A leucine at the end of a β-strand stands out in this site on a WYL domain-containing protein from Caudoviricetes: side chains from a loop, a helix and a strand of the starting 93-residue minibinder all gather around it.

Target: MSKPAQYRVYAYTKRVAAQRPYIDTEIVHMQDLQVRRWWGWQTIDEEVVPTHVKISLGAFGDTGGWVSKFTKLGTFGRDGVFTLHPHVEAKLS

Starting binder: GFLGYRLDELVPRVLRGVRQVLANWPGSDYVRPLRAENVRQDGNTIAMDVRAPATGDRYRVEVDVEPRSSSRLTLDVRVIAESFRRVRDVRPQ

This is the structural model for those sequences.
Amino acid sequence: MSKPAQYRVYAYTKRVAAQRPYIDTEIVHMQDLQVRRWWGWQTIDEEVVPTHVKISLGAFGDTGGWVSKFTKLGTFGRDGVFTLHPHVEAKLS
Amino acid sequence: GFLGYRLDELVPRVLRGVRQVLANWPGSDYVRPLRAENVRQDGNTIAMDVRAPATGDRYRVEVDVEPRSSSRLTLDVRVIAESFRRVRDVRPQ
């Protein structure tokens, strides 16, 4: 191999069977870590990205969960660049 | 009712939740203003369309309203991409 392997994160949505009553399907968001092969991109890891958050309201003010910018695989910036966590990157060596 | 909250008082809180979710989505602009449209209530569910005018992105938003006590209310804000979308990113070298 004459150069380092190329990686990307491929983000997409898919429709799956819902686990809630009265709803047939729901959309989940996925992030796949892919490596470049001569024939295309191969998924080598994946994760579900959060699509919801809970906020609590009351007389003593609002409190709410937060959603971290960090996922299992890494962080995704405004410019569309994805940075792998060091422990994920180390596994690719 | 929702512990005395009007629907228009809940919308800003819902939009805050949407922004928190979008912080984890590839290519989303969660910093710029969001606009809620077609806000409607059906029982303990609130639905709306949310637009990001700067990018033209559109989201369907569904909120489950969960009473927790006589004085606290939880909004479970779920963000659904209006269309199935794929985003391709190249990992920086």

That leucine is target L57. The binder's fifth strand pairs with the backbone of target T51, V53, I55 and L57, while R13 and R16 on its first helix form salt bridges with target D62. All structures and outcomes here come from computation, not from experiment. Each trial alters the best design so far, called the parent, and changes always name binder residues.

Trial 1 makes L75->M and V87->F, and the variant ranks worse. In the parent, L75 pairs with target I55 and rests against L57, while V87 only grazes target V9 and Y10. The variant cannot be placed reliably on the target, and neither change can be singled out.

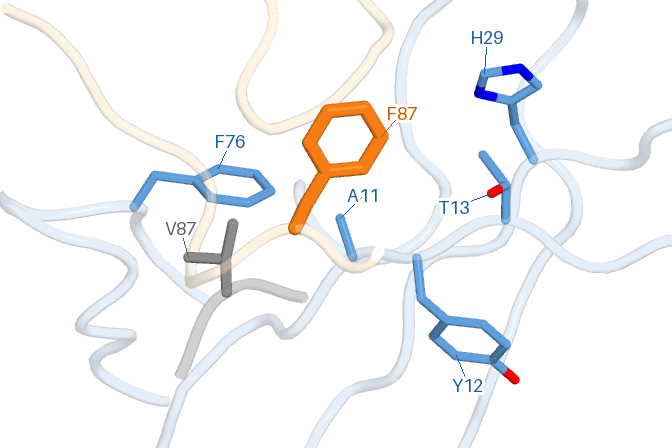
V87->F, with the old side chain in gray, the new one in orange, and target A11, Y12, T13, H29 and F76 in blue. Throughout, dashed lines are the polar contacts of just the one model drawn; the text counts only contacts that most of the models share.

Trial 2, Y30->A with F84->Q, is computed to be unfavorable. Y30 has no consistent contact with the target, whereas F84 lies against target T13. Losing either aromatic ring could matter, but the variant's binding mode is too uncertain to say how.

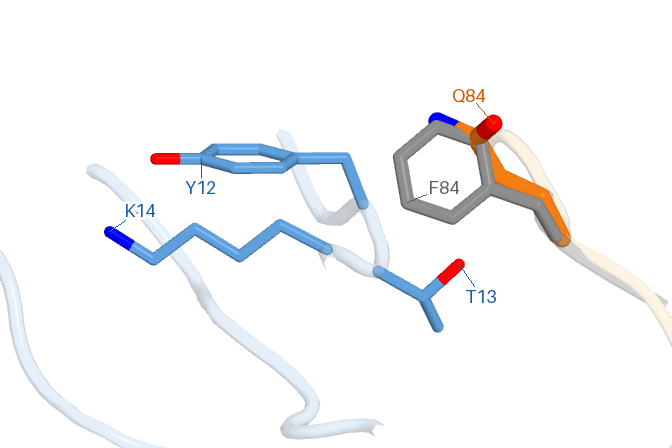
F84->Q beside target Y12, T13 and K14.

Trial 3 combines Q20->E and P26->L and comes out ahead in the prediction. Q20 only skims target W66 and its neighbors, but E20 settles against that tryptophan. L26 gives up the proline's contacts with target A11 and F76, while binder R88 gains packing on target V9 and F82. The benefit may come from either change or from this wider adjustment. Both are carried forward.

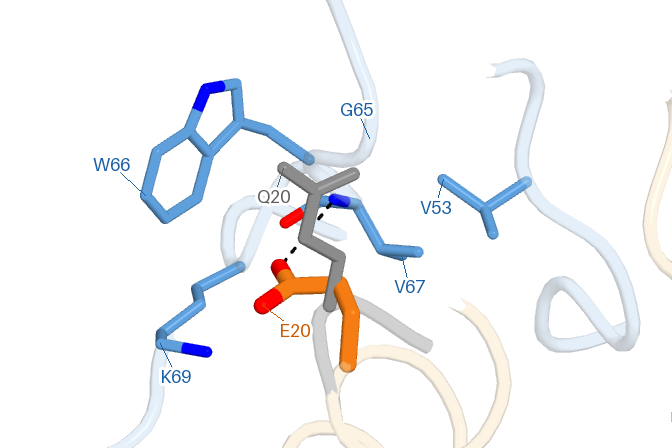
Q20->E among target V53, W66, V67 and K69.

In trial 4, R13->Y and E20->P give a far poorer predicted binder. Y13 loses the arginine's salt bridge to target D62 and hardly reaches L57, P20 leaves target W66, and the binder sits differently. Proline lacks the backbone NH that a helix uses, so distortion may compound the lost charge pair.

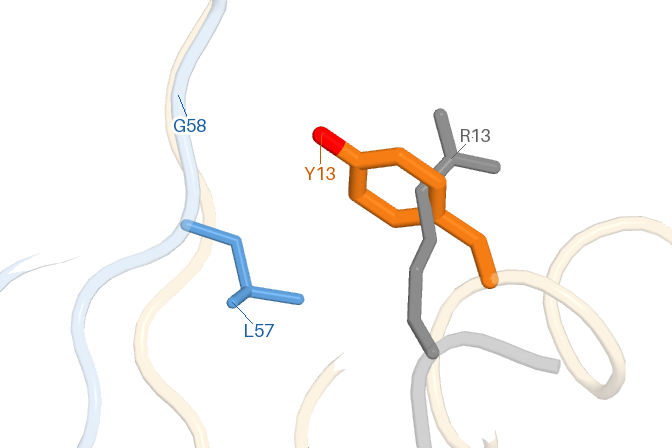
R13->Y near target L57 and G58, with the old binder superimposed on the new pose.

With N24->M and F84->G, trial 5 ranks far worse. In the current parent, N24 touches target V67, and F84 hydrogen-bonds through its backbone to target T13 while leaning on H29. No dependable complex emerges for the variant. Glycine may loosen that loop, although the methionine could also contribute.

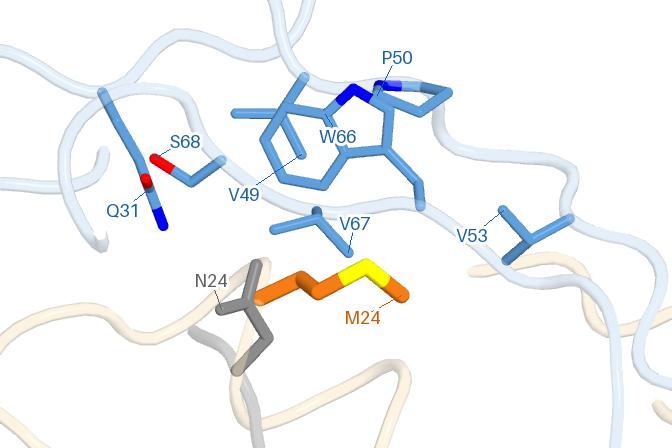
N24->M amid target Q31, V49, W66, V67 and S68.

Trial 6 introduces V77->P and R88->P, which are predicted to diminish binding sharply. V77 pairs backbone to backbone with target V53, as R88 does with target V9. Proline cannot donate a backbone hydrogen bond, so either change could break strand pairing, which would explain why the variant finds no convincing placement.

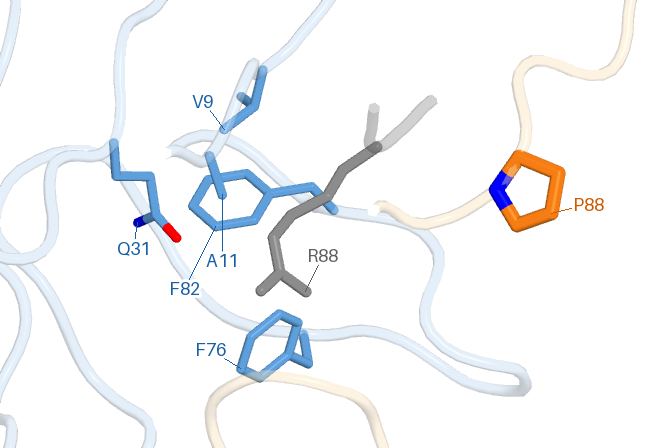
R88->P with target V9, F76 and F82, the variant superimposed on the parent's pose.

Trial 7, G27->H with A81->K, leaves predicted binding about level. H27 rests on target F76, which the glycine only brushed, and the K81 backbone hydrogen-bonds to target T13. Binder R88, however, loses its packing on target F76 and F82. Gains and losses may cancel, and the parent stays.

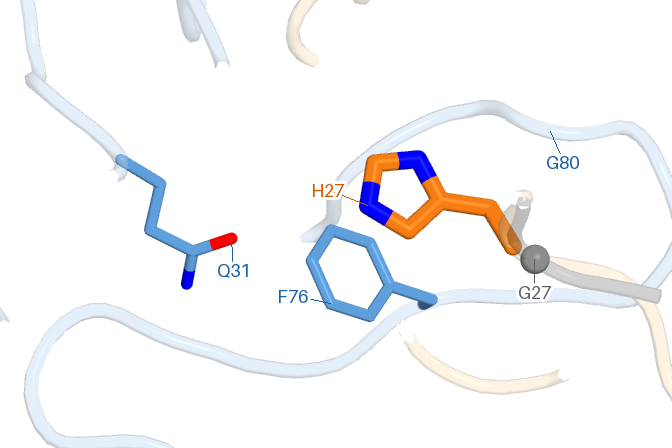
G27->H near target Q31, F76 and G80.

Trial 8 pairs W25->F with E82->Q and falls far behind in the prediction. F25 still lies against target H29 but, lacking the indole NH, loses the hydrogen bonds to H29 and the P50 backbone. Neutral Q82 gives up a salt bridge with target R15 and a backbone hydrogen bond to T13. Either set of polar losses could be responsible.

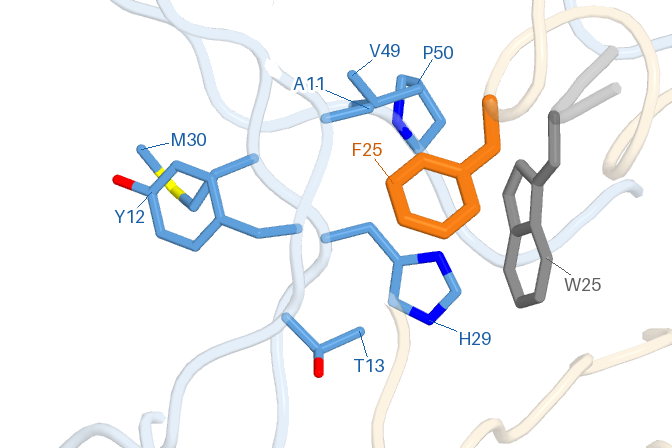
W25->F beside target H29, V49 and P50.

In trial 9, N24->Y and F84->S are computed to be strongly unfavorable. The parent's contacts here are with target V67, T13 and H29, and the variant's cannot be read with confidence. Glutamine, glycine and serine at position 84 have each accompanied this uncertainty, suggesting that the phenylalanine matters, though none was tried alone.

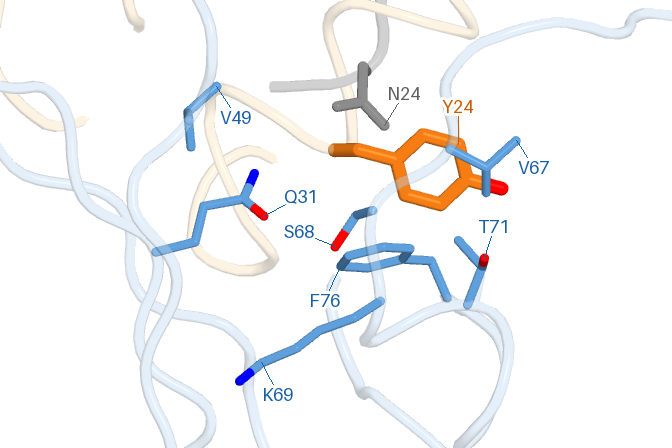
N24->Y among target V67, S68, K69 and F76.

Trial 10 makes S71->T and E82->W, yielding a poorer predicted binder. Position 71 remains at the fringe of target L57, G58 and A59. W82 keeps contact with target I27 but loses the bonds to R15 and T13. As in trial 8, the likely lesson is that this spot suits an acid.

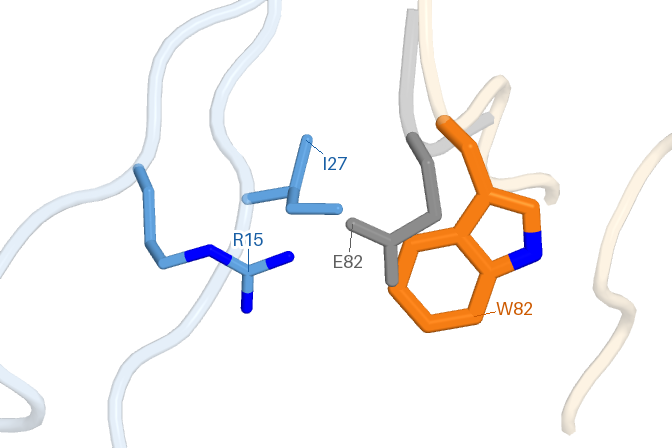
E82->W with target R15 and I27.

Trial 11, L73->V with R91->E, ranks worse. V73 keeps the pairing and packing with target L57, and E91 keeps the arginine's contacts with target V81, F82 and T83. These contacts do not explain the result, though binder R68 now lies near the like-charged target K54.

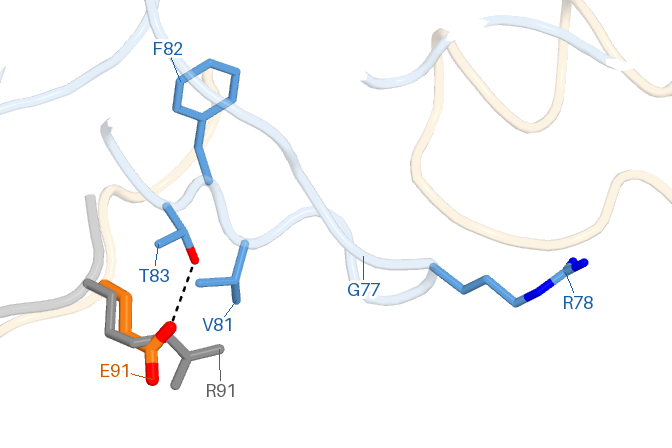
R91->E alongside target V81, F82 and T83.

In trial 12, D76->T and R88->L are predicted to boost binding. T76 trades a hydrogen bond to target H52 for packing against it, and still touches K54. L88 keeps the backbone pairing with target V9 and the contacts with V9, F76 and F82, and adds A11 and Q31. A leucine plausibly suits this largely nonpolar patch better than a charged arginine, though its effect is not isolated. Binder E20 also gains a salt bridge with target K69. Both changes enter the parent.

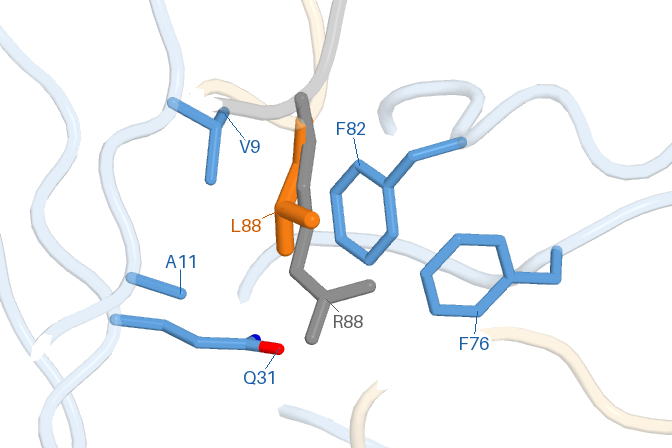
R88->L among target V9, A11, Q31, F76 and F82.

Trial 13 brings G27->V and R91->P and comes out behind in the prediction. Valine, like glycine, scarcely meets target F76. In this parent, R91 pairs with the backbone of target Y7 and forms a salt bridge with target E89, whereas P91 merely rests on target V81. Binder L88 also loses part of its packing, so the disturbance may spread along the strand.

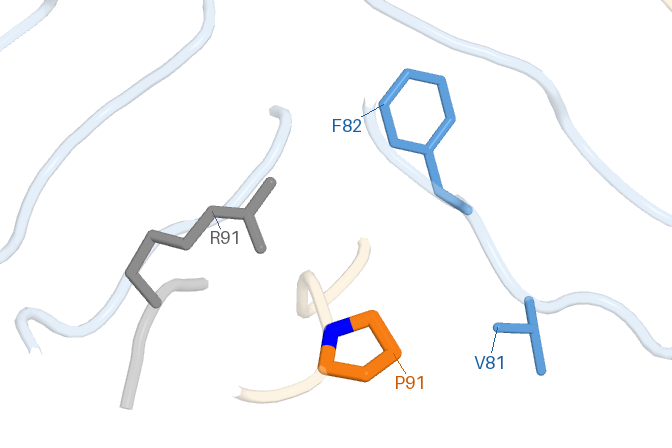
R91->P near target V81 and F82, with the old binder superimposed on the new pose.

Trial 14, A81->W with D89->V, ranks far worse. Position 81 keeps its backbone hydrogen bond to target T13. Binder D89 pairs with target V9, but V89 pairs with target F82 instead, hinting that the sixth strand has shifted. The salt bridge from binder E20 to target K69 also disappears.

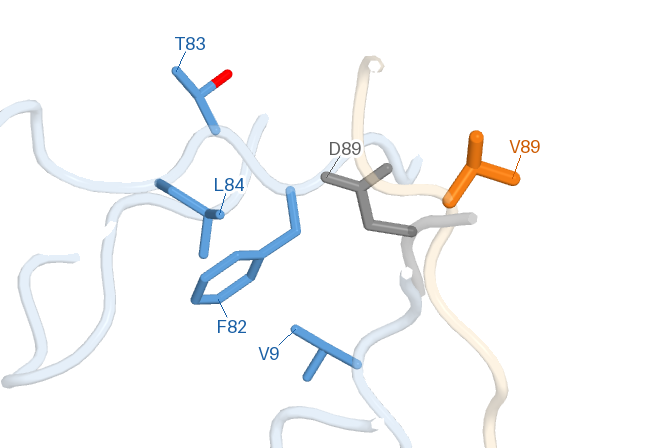
D89->V with target V9, F82, T83 and L84.

The changes of trial 15, A23->Y and R72->K, are computed to be unfavorable. Y23 engages target K69 and F76, which alanine hardly reached. K72, however, loses the arginine's hydrogen bond to target S56 and most of its contact with G58. That loss may outweigh the added packing, or the tyrosine may carry a cost of its own.

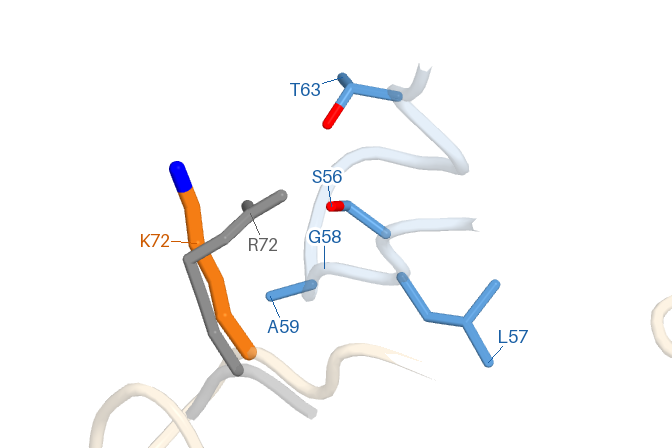
R72->K beside target S56, L57 and G58.

Trial 16 makes V21->L and S28->W, producing a much poorer predicted binder. V21 nestles against target T51, H52 and V53, while S28 lightly touches target F76. Both replacements are larger and might crowd the interface, but there is no trustworthy model of the complex to confirm it.

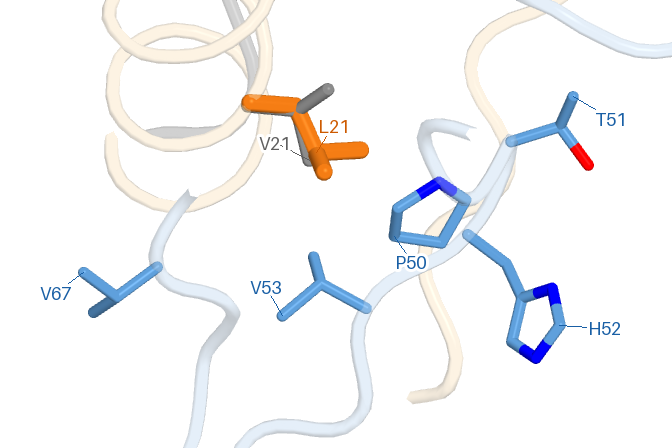
V21->L facing target T51, H52 and V53.

The best design overall is that of trial 12, carrying Q20->E, P26->L, D76->T and R88->L. It ranks far better than the start, and its interface is predicted with confidence.

Final binder: GFLGYRLDELVPRVLRGVREVLANWLGSDYVRPLRAENVRQDGNTIAMDVRAPATGDRYRVEVDVEPRSSSRLTLTVRVIAESFRRVLDVRPQ

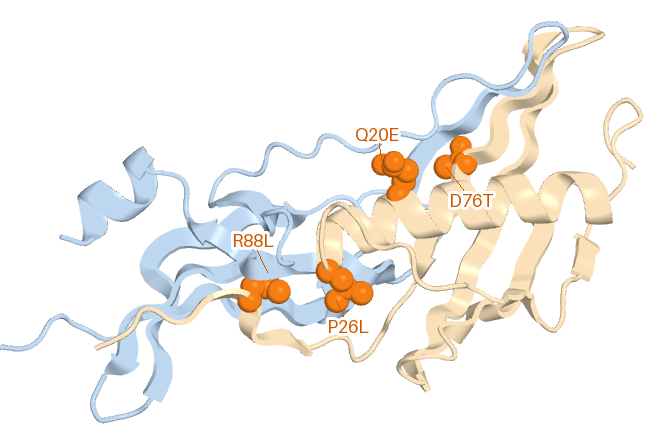
The final complex, with the target in pale blue, the binder in pale orange, and side chains that differ from the start as orange spheres.

The predictions favor a binder that pairs with two target strands: binder L73, L75, V77 and V79 along target T51 to L57, and binder residues 84 to 91 along target Y7 to T13. Around these, they favor a nonpolar leucine at 88 against target V9, F76 and F82, accompanied by threonine at 76. An aromatic ring at 84, an acid at 82 facing target R15, and arginines at 72 and 91 also appear worth keeping. On the binder's helix, the favored set is R13 and R16 facing target D62, glutamate at 20 by target W66 and K69, a compact valine at 21, and a hydrogen-bonding tryptophan at 25.

Because changes came in pairs, each single-position preference is an inference. Taken together, the predictions argue against prolines where the backbone pairs with the target, against removing salt bridges, and against assuming that a larger side chain with more contact makes a better design.